Researcher: The target is Large polyvalent protein associated domain-containing protein, from Bacteria.

Target sequence: MSADGKKKYKIRHAAQQVAQRVKEDYPQVKTEIDFETIEAGEDAYVWITVDTPDLIDDVRAAACNYAGDFWEAEDIFIVPRMR

Starting nanobody, numbered sequentially: QVQLVESGGGLVQAGGSLRLSCAASGRTLSDAIVGWFRQAPGKERESVAAIFAGTGRTHYADSVKGRFTISRDNSKNTVYLQMNSLKPEDTAVYYCAALLAGSSGPGRLDVYWGQGTQVTVSS

Computed backbone of the complex, before any changes:
């Protein structure tokens, strides 16, 4: 596996883990991983659908903390996106 | 509306120092994860350093550890990157980015980027 392929695998794994950890904390959310609409410097989006407006800020904060863990540990910049 | 403005770039000799500033308006950075990225000619933009909300934990790319220090001054709503022992390979446009936990509204805007500041290190 090339160095680029190894990086892509790590990015996919990080995005999946962020999405999974958010769903473990908030089982009612829906998530979608997006590698296509990102901007330069961003590695992936995790789109999070939250139908309960009162929870949106809590969900965003949790997702940002999980994304931050991957940034700190692996230099992978996952961006949670709320919708 | 959030705006990030970088400053402090310039031309410096190898071994020298610069301090970059990332000043925010529209939102406080105290609840943000703020990072510095850089893009050298012909290369992809890469993470350099980050400072995390709450605890103020920091993270550095291996290539800058021991030479660069990220810090935050909440009273000025500004994040700094102190760059010491600069090398020609540090030459790049440096960008700050903020991951905002408290944003609300349609789209749930989560990251903001500055326009960048040029750092050139001559040998």
């Amino acid at each position: 596996m090339s160095a680029d392929g190894k990086k892509k695998y790590k990015i996919r794994h990080a995005a999946q883990q962020v999405a999974q950890r958010v769903k473990e904390d908030y089982p009612q959310v829906k998530t979608e991983i997006d590698f296509e609409t990102i901007e330069a410097g961003e590695d992936a989006y995790v789109w999070i659908t939250v139908d309960t407006p009162d929870l949106i800020d809590d969900v965003r904060a949790a997702a940002c903390n999980y994304a931050g863990d991957f940034w700190e540990a692996e230099d992978i910049f996952i961006v949670p996106r709320m919708r | 509306q959030v705006q990030l403005v970088e400053s402090g770039g310039g031309l410096v000799q190898a071994g020298g120092s610069l301090r970059l500033s990332c000043a925010a308006s529209g939102r406080t950075l105290s609840d943000a994860i703020v990072g510095w990225f850089r893009q050298a000619p012909g290369k992809e933009r890469e993470s350099v350093a980050a400072i995390f909300a709450g605890t103020g934990r920091t993270h550095y790319a291996d290539s800058v550890k021991g030479r660069f220090t990220i810090s935050r001054d909440n009273s000025k709503n500004t994040v700094y990157l102190q760059m010491n022992s600069l090398k020609p390979e540090d030459t790049a446009v440096y960008y700050c980015a903020a991951l905002l936990a408290g944003s609300s509204g349609p789209g749930r805007l989560d990251v903001y980027w500055g326009q960048g500041t040029q750092v050139t290190v001559s040998s």

Modeller: Every structure and effect here is predicted, and none is measured.

Researcher: What do the binder mutations R57Y and G107I do?

Modeller: Predicted binding is reduced. In CDR2, R57 forms salt bridges with target D69 and E72, which neutral tyrosine cannot replace. G107 in CDR3 only grazes target M82. The variant has no reliable placement, so its new contacts are unknown.

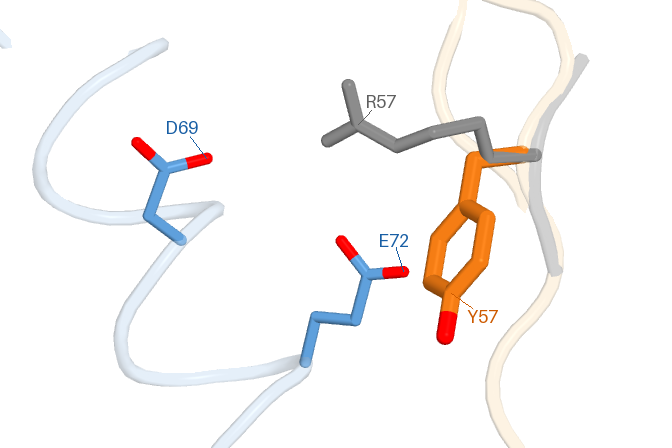
R57Y overlaid on the earlier pose near target D69 and E72, with the old side chain gray, the new orange and target residues blue. The close-ups each come from a single predicted structure, whose polar contacts are dashed; the text follows the consensus of the predictions, so the two can differ.

Researcher: And I33E, S103D and R108L?

Modeller: That is a poorer predicted binder. Originally, I33 in CDR1 rests against target W71, the S103 backbone hydrogen-bonds to target R60, and R108 skims target R81 and M82. A charge beside tryptophan may be costly, but no dependable pose supports that inference.

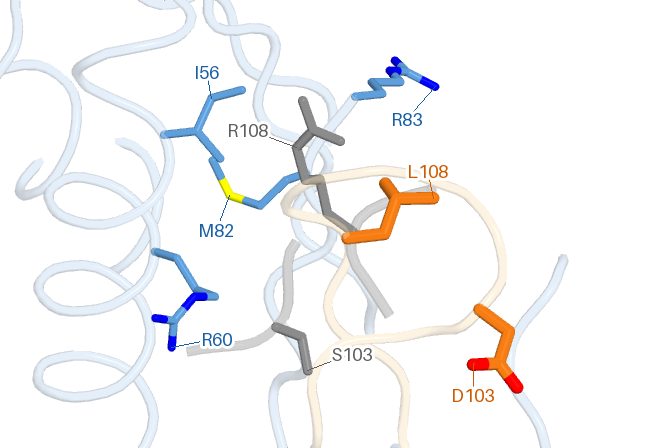
R108L and S103D near target I56, R60, M82 and R83.

Researcher: What about H59Y with D110Y?

Modeller: The pair is predicted to be deleterious. H59 in CDR2 hydrogen-bonds to the backbone of target E72, while D110 in CDR3 pairs with target R60 and bonds to the M82 backbone. Tyrosines could disrupt these polar links, though their placement is uncertain.

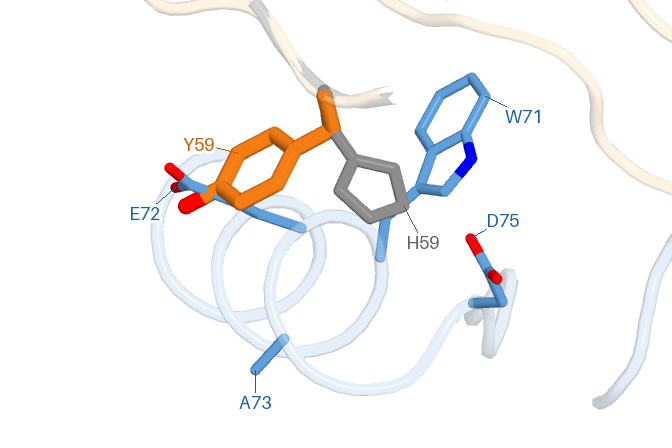
H59Y overlaid on the earlier pose beside target W71, E72 and D75.

Researcher: How do A53V and R108G fare?

Modeller: By the model, this variant is less likely to bind. A53 in CDR2 has no consistent target contact and R108 hardly any. With no clear new pose, the contacts leave this unexplained.

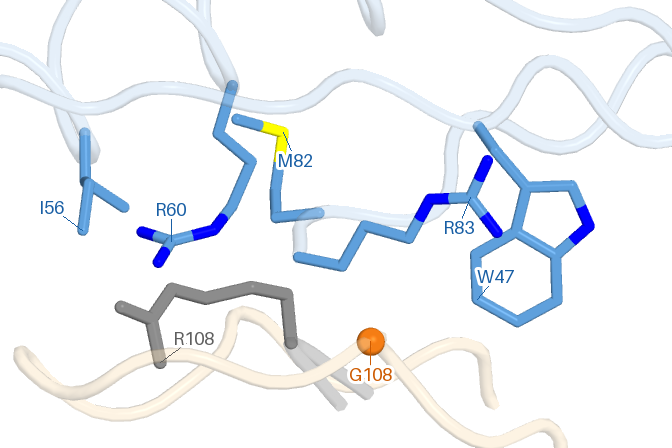
R108G with target R60, M82 and R83.

Researcher: F52L together with G102R?

Modeller: They reduce predicted binding. The F52 ring in CDR2 covers target G68, W71 and E72, and G102 in CDR3 brushes target D57 and R60. Leucine may cover less and arginine may crowd the loop, but the complex is unresolved.

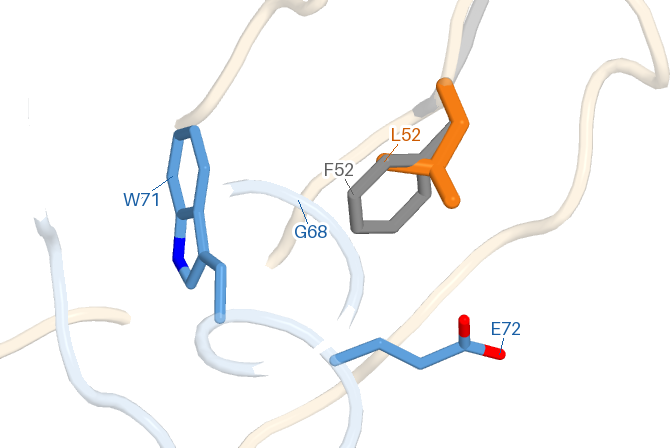
F52L overlaid on the earlier pose near target G68, W71 and E72.

Researcher: What follows from L99I and L100T in CDR3?

Modeller: A poorer predicted binder, without a trustworthy pose. L99 sits against target C64, and L100 just reaches target R60. Both replacements branch close to the backbone, which might distort the loop.

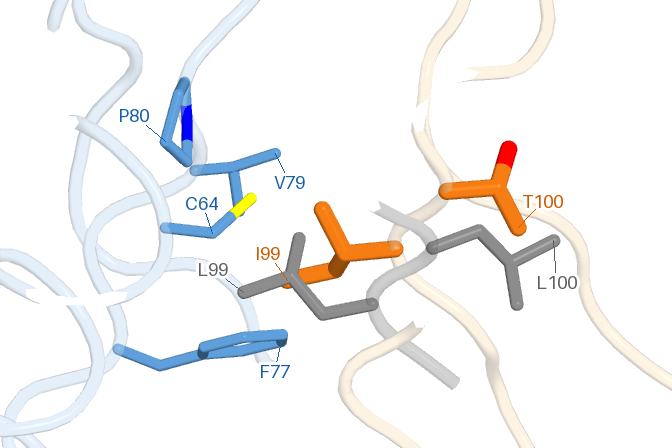
L99I and L100T near target C64, F77, V79 and P80.

Researcher: And A101L with S103F, in the same loop?

Modeller: Predicted binding is reduced. A101 lightly touches the target helix from D57 to C64. The S103 bond to target R60 uses the binder's backbone, so phenylalanine need not remove it. Without a credible pose, the cause stays open.

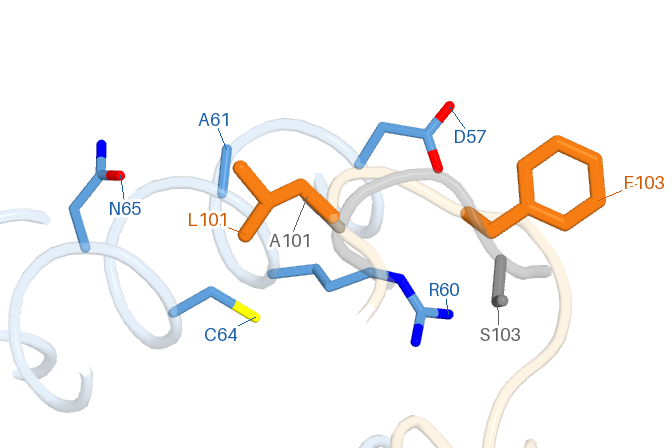
A101L and S103F beside target D57, R60, A61 and C64.

Researcher: How about H59F, G102Y and V111L?

Modeller: Together they are predicted to be deleterious, so the starting design remains the current lead. V111 in CDR3 lies against target F77 and V79. Phenylalanine lacks histidine's hydrogen-bonding groups, and tyrosine adds bulk at 102, but the variant cannot be placed well enough to check either explanation.

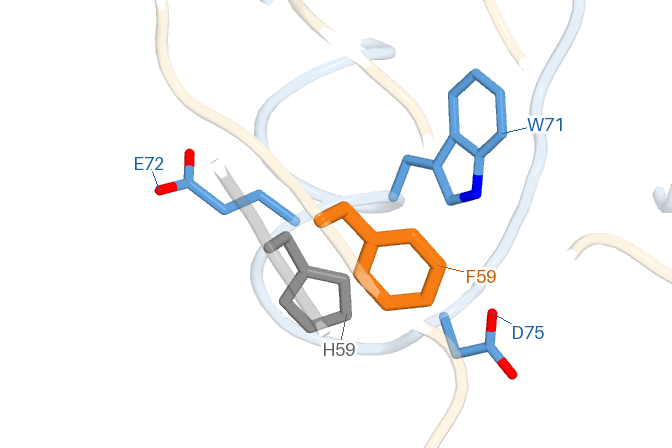
H59F with target W71, E72 and D75.

Researcher: What happens with I33N and S104D?

Modeller: Predicted binding is greatly improved, and this becomes the current lead. N33 keeps the contact with target W71 and adds a hydrogen bond to the backbone of target C64. D104, like serine before it, only grazes target D57 and R60, and framework R45 loses its bond to the backbone of target A40. The new amide bond plausibly explains the gain, though the mutations are not separated.

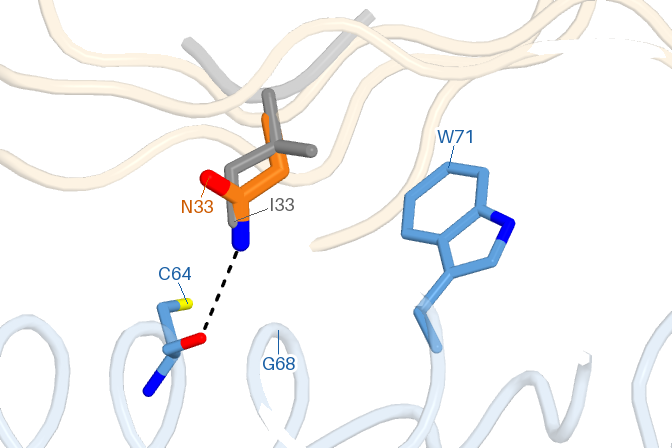
I33N beside target C64, G68 and W71.

Researcher: On that background, L100M and A101L?

Modeller: This is a better predicted binder, and both mutations carry forward. A101 leans on target A61, whereas leucine reaches C64 too, perhaps covering more nonpolar helix surface. Position 100 stays marginal to target R60 and C64, and binder G102 loses a backbone bond to R60. A101L evidently fares differently in different company.

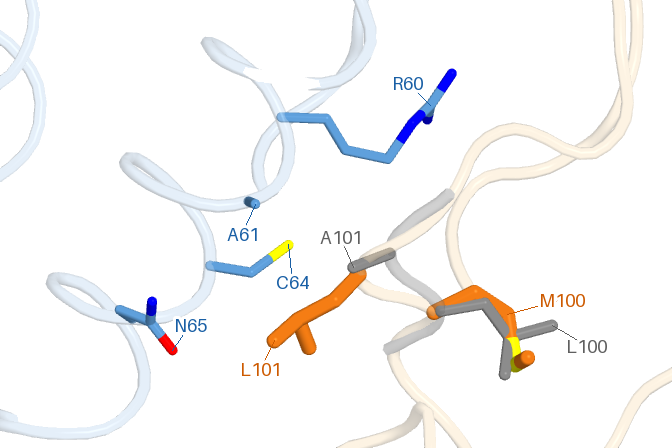
A101L and L100M near target R60, A61, C64 and N65.

Researcher: What do R57F and L101V give?

Modeller: A much poorer predicted binder. F57 still touches target E72 but loses the salt bridge. The shorter V101 gives up leucine's fit against target A61 and C64, merely brushing C64 and N65. Binder N33 and S47 lose their hydrogen bonds to target C64 and W71, and new contacts from binder T55 and L99 apparently fail to compensate.

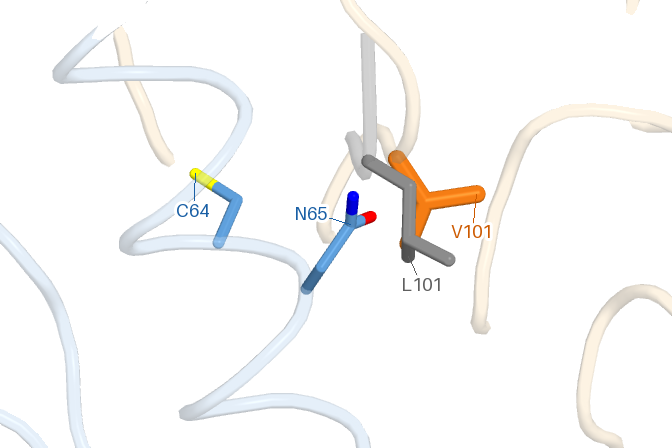
L101V near target C64 and N65, with the old binder overlaid on the new pose.

Researcher: And M100L, L101A and V111L?

Modeller: Predicted binding is sharply reduced, with no reliable pose. Two mutations restore starting residues, removing the leucine that spans target A61 and C64. V111L also enlarges the side chain facing target F77 and V79, which may contribute on this background.

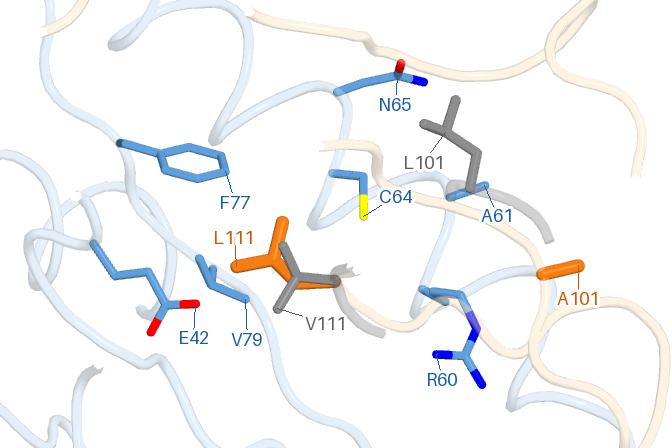
V111L and L101A overlaid on the earlier pose near target A61, C64, F77 and V79.

Researcher: What about G35K with R57S?

Modeller: The model makes this far less likely to bind. G35 in CDR1 lies at the edge of target W71, where lysine may not fit, and serine cannot keep the salt bridge to target E72. Both are inferences, since the variant's position is uncertain.

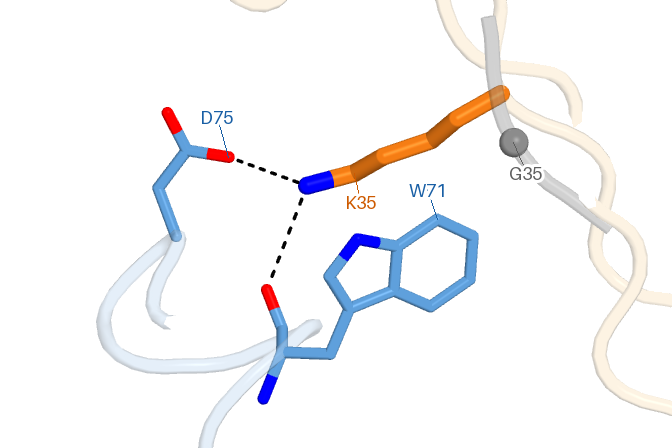
G35K beside target W71 and D75.

Researcher: How do F52D, L99I and L109I compare?

Modeller: They are predicted to be strongly deleterious, and no convincing complex emerges. Aspartate replaces the ring over target W71 with a charge that target E72 may repel. In the current lead, L99 nestles against target C64, F77 and P80, so its shape could matter too. L109 scarcely meets target R81.

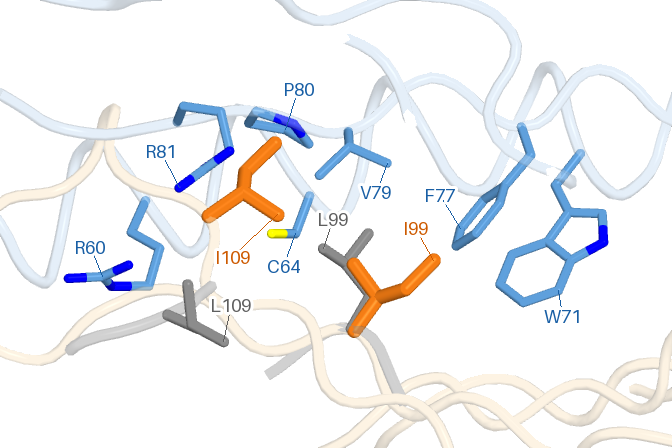
L99I and L109I overlaid on the earlier pose near target C64, F77, P80 and R81.

Researcher: G102S with D110Y?

Modeller: Predicted binding is greatly reduced. Y110 lies against target R60, R81 and M82, but forfeits aspartate's salt bridges to the arginines and its bond to the M82 backbone. That loss probably outweighs the gains, which include a backbone hydrogen bond from S102 to target R60.

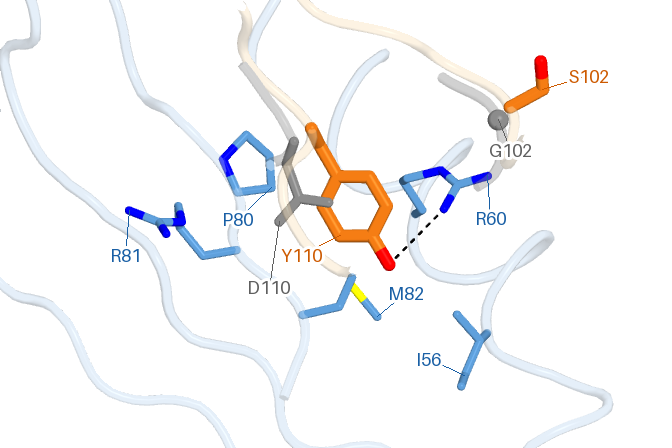
D110Y and G102S with target R60, R81 and M82.

Researcher: And G102S with R108G and V111L?

Modeller: This combination is predicted to be beneficial and becomes the current lead. L111 keeps target F77 and V79 and also reaches E42. S102 only skims target D57 and R60, and position 108 has no steady contact before or after. Binder S47 and S103 gain hydrogen bonds to target D75 and D57, respectively, and H59 gains contact with target W71, while framework W113 loses packing against target E42 and F77. Since G102S and V111L also appear in poorer variants, the benefit may depend on the combination.

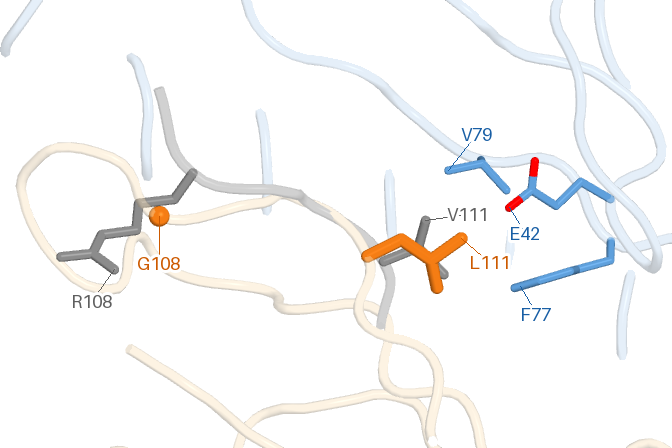
V111L and R108G with target E42, F77 and V79.

Researcher: Which design is best overall?

Modeller: That one, a far better predicted binder than the start, with a confidently modelled interface. It carries I33N, L100M, A101L, G102S, S104D, R108G and V111L.

Final sequence: QVQLVESGGGLVQAGGSLRLSCAASGRTLSDANVGWFRQAPGKERESVAAIFAGTGRTHYADSVKGRFTISRDNSKNTVYLQMNSLKPEDTAVYYCAALMLSSDGPGGLDLYWGQGTQVTVSS

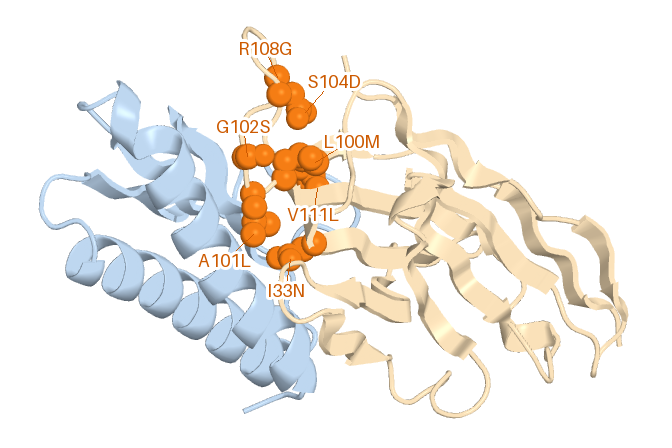
The final complex, with the target pale blue, the binder pale orange and side chains that differ from the start as orange spheres.

Researcher: What does this target want from a binder?

Modeller: The predictions favor nonpolar packing flanked by matched charges. Binder F37, A50 and F52 surround target W71, while leucines at 99, 101 and 111 cover target A61, C64, F77, V79 and P80. Arginine at 57 suits target D69 and E72, and aspartate at 110 suits target R60 and R81. A neutral amide at 33 reaches the backbone of target C64, and polar S47 and H59 bond to target D75.

They disfavor variants that remove the charges at binder 57 or 110, shorten leucine 101, replace the ring at 52, or introduce charge at 33 or 35. Because every variant combines mutations, these preferences for single positions remain inferences.